# Reading a nanobody interface, edit by edit

The target was a DUF7822 domain-containing protein from Bacteroidota.

Target sequence: MANRAYLYSANKELTQFRDVSEWANEIPLFYKIILGSETQMSTSKIWNFELPIIITGDSKKGLKKFNDFLEYLETQADIDKEVISGFRQETQDFFEKYPERELDLFFMEAGEVYDLVGDLYPLEEQNEALYDEIISISKDIDEILEKKPENVFDFKDIYWLQEIKNNINTLSVYWTYVTYYSFNKS

Starting nanobody (VHH): DVQLVESGGGLVQAGGSLRLSCAASGFTFDKFRMYWGRQAPGKGREWVSGIGAKDGRTAYASSVKGRFTISRDNAKNTLYLQMNNLKPEDTALYYCARLSFLGGGIRVYWGQGTQVTVSS

A model of the two together, with the target as the first chain:
């Protein structure tokens, strides 16, 4: 059995939810990028837990930032642009096929992933750490897109860029309209 | 390479105080929430305290709240733990830690620790 992160889209009132992704045992990089616009913390809709263990971001701005960053990466000499273009196309295809699933916010339920080390680190403390990481990645991407360095991997010592350099599939996406924990409508 | 080096431990009588430091290198310190943890002899690791990257929001385990104060100096890449009114139960190896959520689940980076021994 996998401990999953779930990604939903939601309206601003948090009364309607649509399944859009899930990922086993970790928080994938593309979640961190698409949650990086107007990022906020909130309470779970799955867990009976009063402290914030949810992260949200503006869905349109998050998807645009992801697309713009991947388009920029396609210009880099040491990048397999066909792989990156594939991630962009897969994302575009999903929301073209299921446009009703692009609501106002992305809403991530990562409590199952946090629980992997929940004995050592409170769930809400892990949420705070992930929030800080998402904000940092968003600021890194803003600087990269502003300056457009010729070689992004030499621009600054940025740990998540080194992950991409080591394995392009660090940026892999997975979109689905049915998650293991599927929200009913509201 | 990520390095975390703790210092400031020692032997202290109950009721005394110590200040721990953690020197961080190999990453951009001001981008990460940082933690103190401890491990008593023959026991599992215990979370002690956390502090936010730039907003400075702090949190404490109930066993240390009101006695311990976490702080950071981002210009010096240093994390601190001020420990007051120490009790024998506080005897442990104290370590600082950083979490990452990228690649293969949650990755924890921590130092070798500094020993705190509280005599009765």
């Amino acid at each position: 059995m996998a401990n999953r992160a779930y990604l939903y889209s939601a309206n601003k009132e948090l009364t309607q939810f649509r399944d859009v992704s899930e990922w086993a045992n970790e928080i994938p990089l593309f979640y961190k990028i698409i949650l990086g616009s107007e990022t906020q913390m909130s309470t779970s809709k799955i867990w009976n837990f009063e402290l914030p263990i949810i992260i949200t971001g503006d869905s349109k701005k998050g998807l645009k930032k992801f697309n713009d960053f991947l388009e920029y990466l396609e210009t880099q000499a040491d990048i397999d642009k066909e792989v990156i273009s594939g991630f962009r196309q897969e994302t575009q295809d999903f929301f073209e096929k299921y446009p009703e699933r692009e609501l106002d916010l992305f809403f991530m339920e990562a409590g199952e992933v946090y629980d992997l080390v929940g004995d050592l680190y409170p769930l809400e403390e892990q949420n705070e750490a992930l929030y800080d990481e998402i904000i940092s990645i968003s600021k890194d991407i803003d600087e990269i897109l502003e300056k457009k360095p010729e070689n992004v991997f030499d621009f600054k010592d940025i740990y998540w860029l080194q992950e991409i350099k080591n394995n392009i599939n660090t940026l892999s996406v997975y979109w689905t309209y049915v998650t293991y924990y599927s929200f009913n409508k509201s | 390479d990520v390095q975390l080096v703790e210092s400031g431990g020692g032997l202290v009588q109950a009721g005394g105080s110590l200040r721990l430091s953690c020197a961080a290198s190999g990453f951009t310190f001001d981008k990460f929430r940082m933690y103190w943890g401890r491990q008593a002899p023959g026991k599992g690791r215990e979370w002690v305290s956390g502090i936010g990257a730039k907003d400075g929001r702090t949190a404490y385990a109930s066993s240390v709240k009101g006695r311990f104060t976490i702080s950071r100096d981002n210009a010096k890449n240093t994390l601190y733990l001020q420990m007051n009114n120490l009790k024998p139960e506080d005897t442990a190896l104290y370590y600082c830690a950083r979490l990452s959520f990228l690649g293969g689940g949650i990755r924890v980076y921590w130092g070798q620790g500094t020993q705190v021994t509280v005599s009765s």

The site was largely helical, mixing acidic and hydrophobic side chains, and all three of the binder's CDR loops reached it. Numbering is sequential along each chain, and "the parent" means the best design so far. All structures and binding outcomes here were computed, with no measurements behind them.

## 1. F101V + G105K + I106H

When F101V + G105K + I106H was introduced, predicted binding was greatly weakened. In CDR3, F101 had nestled among target I27, Y114, Q126, A129 and L130, I106 had met target V113 and V117, and G105's backbone had hydrogen-bonded to target E26. The edited binder could not be placed reliably, leaving the responsible edit unclear.

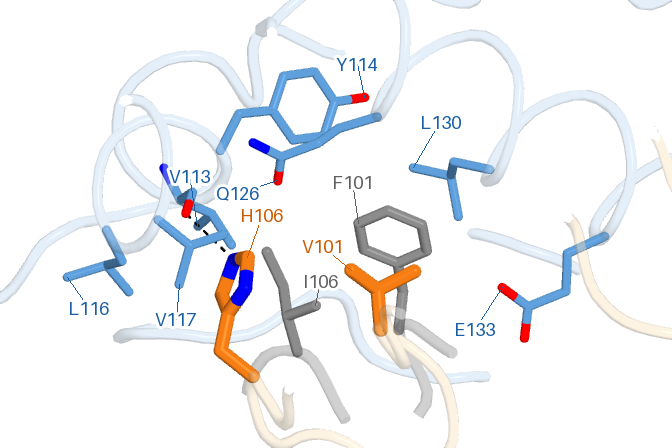
F101V + I106H, with old side chains gray, new ones orange, and target residues including V113, Y114 and L130 blue. Only one of the repeated predictions is pictured each time, with dashes for its possible hydrogen bonds; the discussion ignores those that don't recur across predictions.

## 2. F101Y + I106Y

Once F101Y + I106Y was introduced, the nanobody became a much weaker predicted binder, with no dependable placement. Position 101 stayed aromatic, so the added hydroxyls or the bulk at 106 may have suited these hydrophobic surfaces poorly.

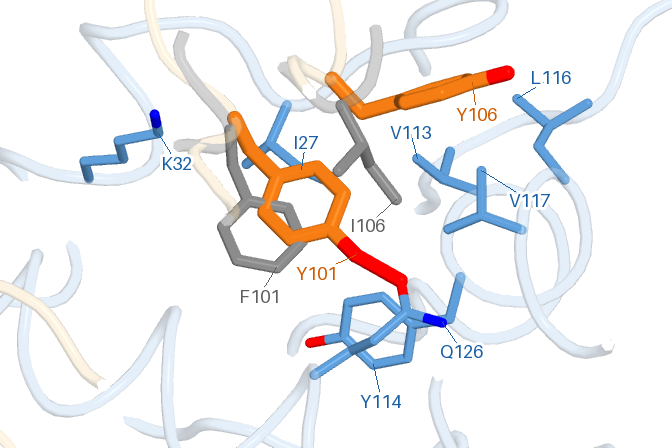
F101Y + I106Y beside target I27, Y114 and V117.

## 3. A97M + F101Q

Modelled binding strength for A97M + F101Q was far below the parent's. A97, at the base of CDR3, had only grazed target Y121. No convincing complex emerged; methionine may have crowded the loop, or polar glutamine may have failed to replace the ring's packing.

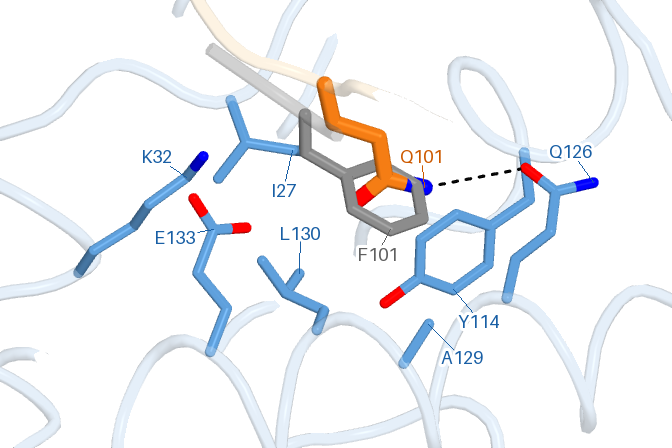
F101Q among target I27, Y114 and L130.

## 4. K31Y + I106V

When K31Y + I106V was introduced, predicted binding improved, and this design became the parent. In CDR1, Y31 traded a salt bridge with target D140 for a hydrogen bond and added packing against target D140 and Y159. V106 kept target V113 and V117 and also met L116, while the binder's G105 switched its backbone bond from target E26 to N25. Either edit could explain the gain.

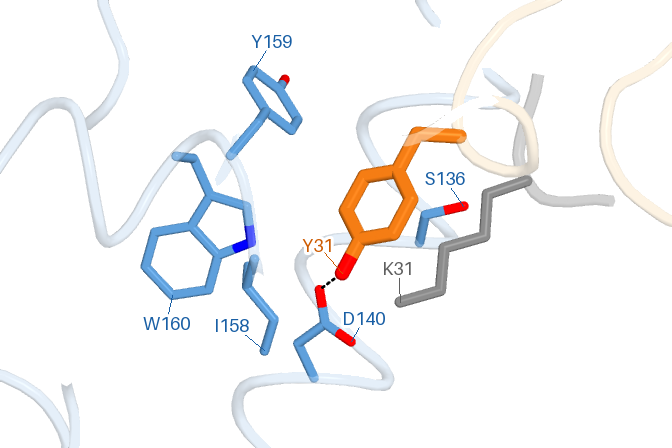
K31Y beside target S136, D140 and Y159.

## 5. F32M + G105T

With F32M + G105T in place, the nanobody became a weaker predicted binder. In CDR1, M32 retained target Y159 and added E133. However, T105 lost glycine's backbone bond to target N25, and the binder's R57 lost a salt bridge to target E125. Branched threonine may have resisted a loop shape that glycine allowed.

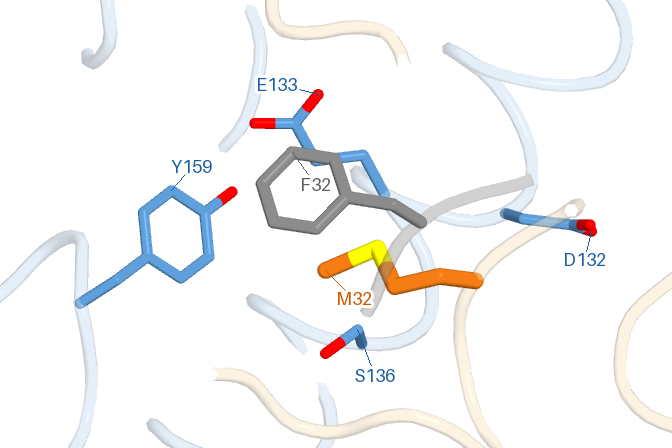
F32M near target E133 and Y159.

## 6. F101R

Computed binding strength for F101R fell far below the parent's, and no reliable complex was found. This lone edit isolated position 101. Phenylalanine had lain against target I27, Y114 and L130, where burying arginine's charge would probably be costly despite the acidic residues nearby.

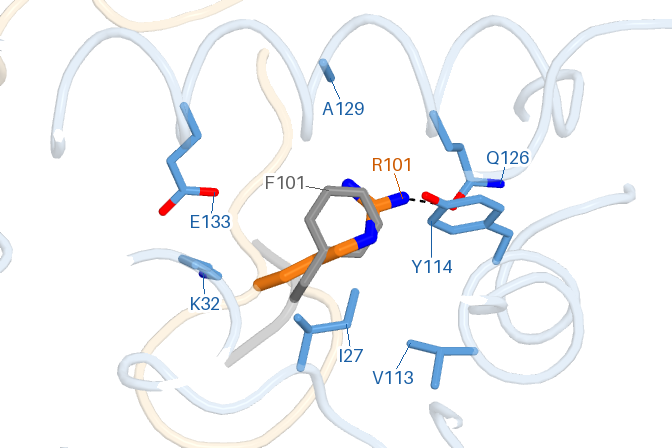
F101R among target I27, Y114 and E133.

## 7. F32Y + R57H

When F32Y + R57H was introduced, predicted binding was essentially unchanged, so the parent stayed. Y32 leaned on target E133 instead of Y159. In CDR2, H57 replaced salt bridges to target E125 and E128 with a hydrogen bond to E128. Both edits may have been tolerated, or their effects cancelled.

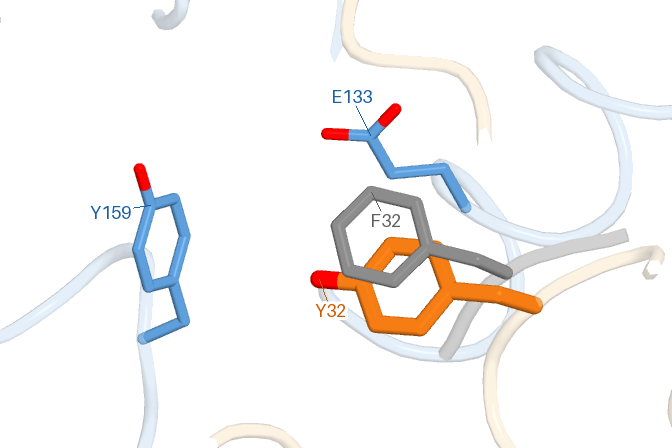
F32Y beside target E133 and Y159.

## 8. G104P

Once G104P was introduced, the nanobody became a tighter predicted binder and the new parent. Glycine's backbone had hydrogen-bonded to target E26, whereas proline merely brushed target N25 and E26. The binder's R57 also lost its bridge to target E125. Contacts therefore did not explain the gain; proline, which restricts backbone rotation, may have steadied CDR3.

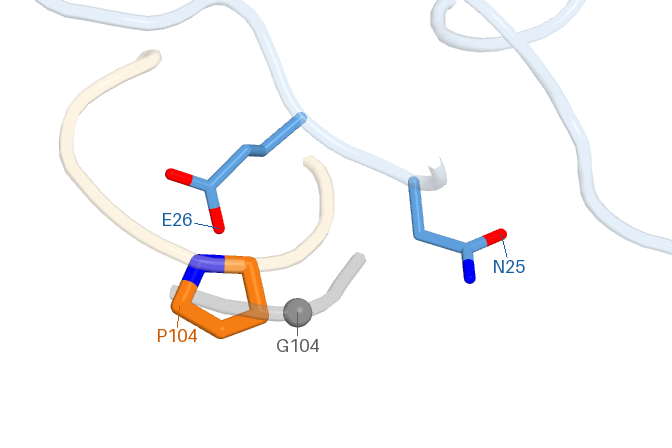
G104P near target N25 and E26.

## 9. P104G + V106I

Predicted binding strength for P104G + V106I was far lower than for the parent. G104 recovered its bond to target E26, and I106, like valine, touched target V113 and V117. With no contact lost, greater loop flexibility or a poorer isoleucine fit offered possible explanations.

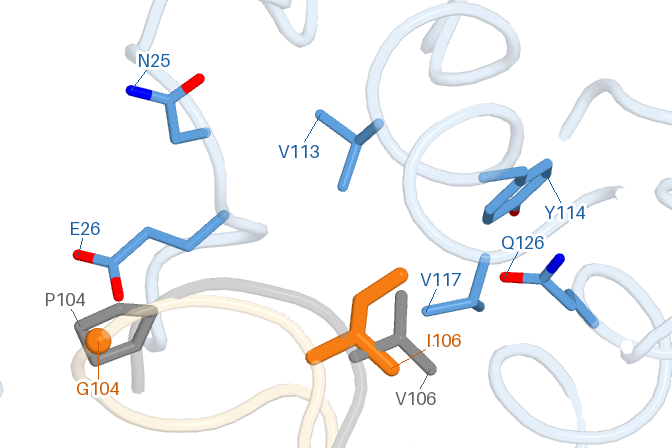
P104G + V106I beside target E26, V113 and V117.

## 10. Y35R + R57G

When Y35R + R57G was introduced, modelled binding weakened sharply. In CDR1, R35 kept target Y121 and formed a salt bridge with target E125, but lost tyrosine's packing against target A129 and its bond to the E125 backbone. G57 gave up the bridge to target E128. The new charge pair apparently could not repay these losses.

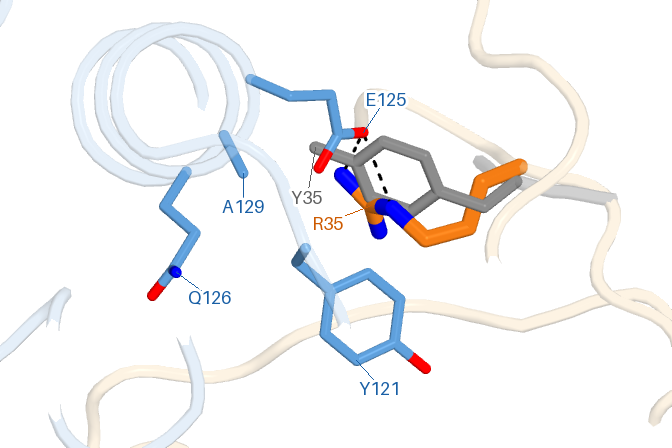
Y35R among target Y121, E125 and A129.

## 11. K54S + G103E

Once K54S + G103E was introduced, the nanobody became a weaker predicted binder. In CDR2, S54 removed a positive charge near target K139 but made no lasting contact. In CDR3, E103 brought a possibly repulsive acid near target E26. The binder's F101 also exchanged backbone bonds to target K32 and E133 for one to I27.

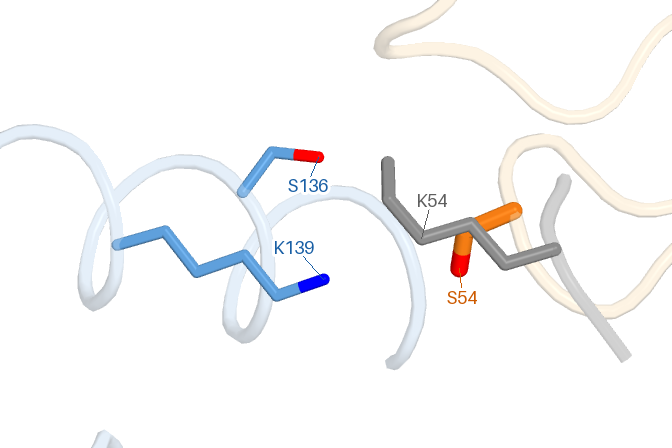
K54S near target S136 and K139.

## 12. G52E + S100A + L102F

Computed binding strength for G52E + S100A + L102F was far below the parent's. G52 had skimmed target D132; E52 made no stable contact, and the binder's A53 lost its hold on D132, suggesting repulsion between acids. In CDR3, A100 remained peripheral, while F102 gained target L29 but lost Y159. No edit was tested alone.

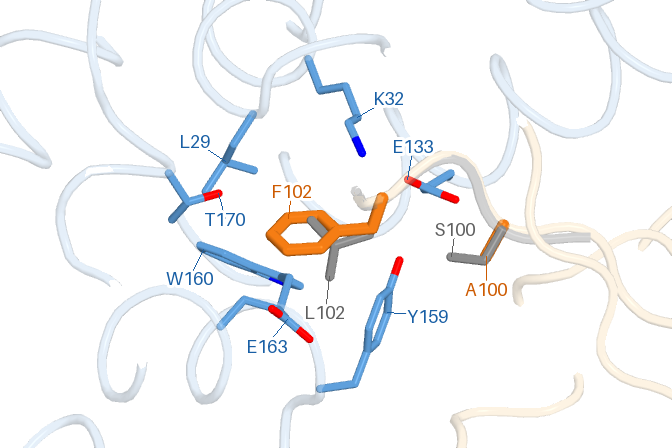
S100A + L102F near target L29, E133, Y159 and W160.

## 13. Y31R + A53G + K54V

When Y31R + A53G + K54V was introduced, predicted binding improved, and all three edits were carried forward. R31 gave up target Y159 but formed a salt bridge with target D140 and hydrogen bonds with S136. G53 preserved the backbone bond to target D132. V54 replaced a charge near target K139 with packing against target Y131, D132 and I135. Unlike serine, valine offered a hydrophobic surface, though its own contribution was not isolated.

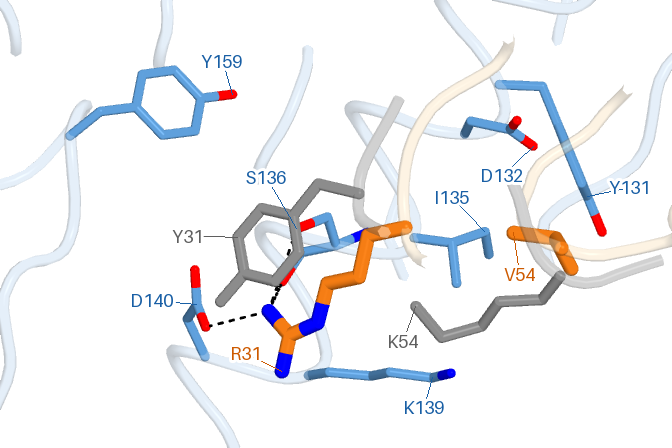
Y31R + K54V beside target Y131, I135, S136 and D140.

## 14. F32G + Y35N + V106M

With F32G + Y35N + V106M in place, the nanobody became a far weaker predicted binder. G32 lost target E133 and Y159, and N35 retained only target Y121. M106 added target Y114 and L116 to valine's contacts, but any benefit apparently fell short of replacing the CDR1 rings.

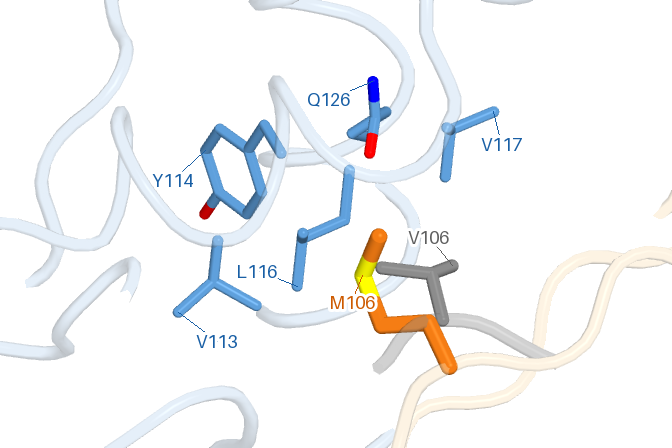
V106M among target V113, Y114, L116 and V117.

## 15. R31K + G103F + P104G

Modelled binding strength for R31K + G103F + P104G was far lower than for the parent. K31 kept the bridge to target D140 but lost the hydrogen bonds to S136. F103 reached target Y159 and E163, possibly displacing the binder's F32 and L102, which lost those respective contacts. G104 again bonded to target E26.

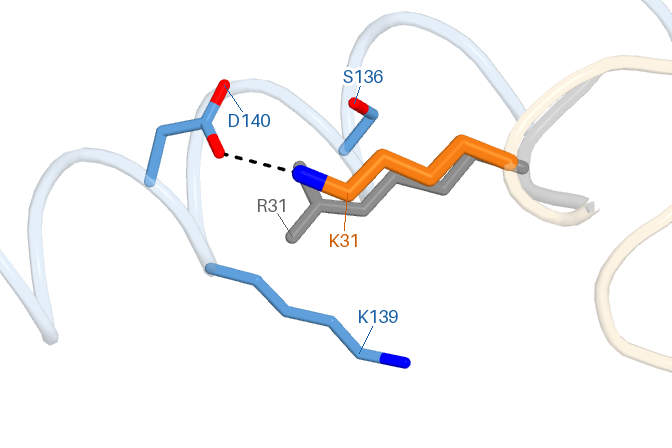
R31K beside target S136 and D140.

## 16. P104G

When P104G alone was introduced, predicted binding weakened, although the backbone bond to target E26 returned. This mirrored design 8, suggesting that proline's restraint was worth more than that hydrogen bond.

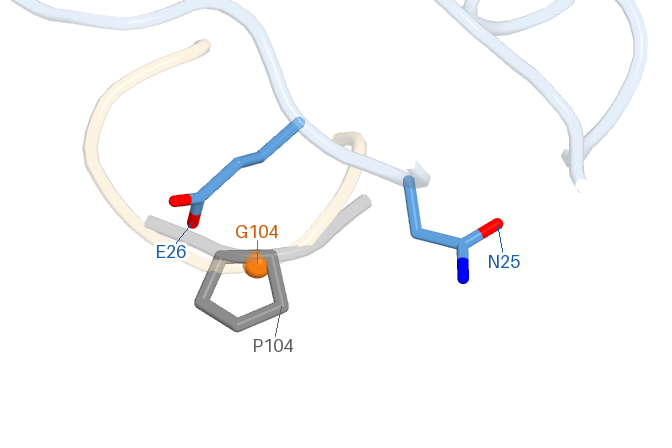
P104G near target N25 and E26.

## What this target wants

Design 13 was the overall best, with far better predicted binding than the start. It carried K31R + A53G + K54V + G104P + I106V.

Final sequence: DVQLVESGGGLVQAGGSLRLSCAASGFTFDRFRMYWGRQAPGKGREWVSGIGGVDGRTAYASSVKGRFTISRDNAKNTLYLQMNNLKPEDTALYYCARLSFLGPGVRVYWGQGTQVTVSS

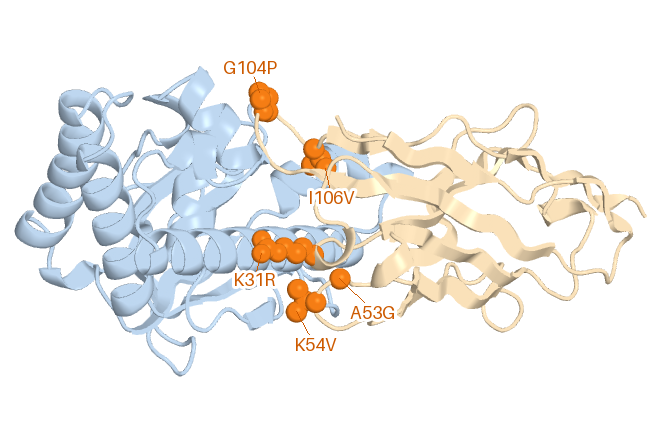
The final complex, with the target pale blue, the binder pale orange, and side chains that differ from the start as orange spheres.

In CDR3, the predictions favored hydrophobic packing: phenylalanine at 101 against target I27, Y114 and L130, leucine at 102 beside target Y159 and W160, and compact valine at 106 against target V113 and V117. Proline was preferred at 104, and probably glycine at 105.

In CDR1 and CDR2, the favored design kept aromatic rings at 32 and 35, a small hydrophobic residue at 54, and arginines at 31, 33 and 57 facing target acids. Framework W47 covered target Y121 and P122, although it, like R33, was never varied.

The predictions argued against arginine at 101 and glycine at 104 most directly. Combined edits also cautioned against other replacements of F101, stripping the CDR1 rings, and placing acids near target E26 or D132.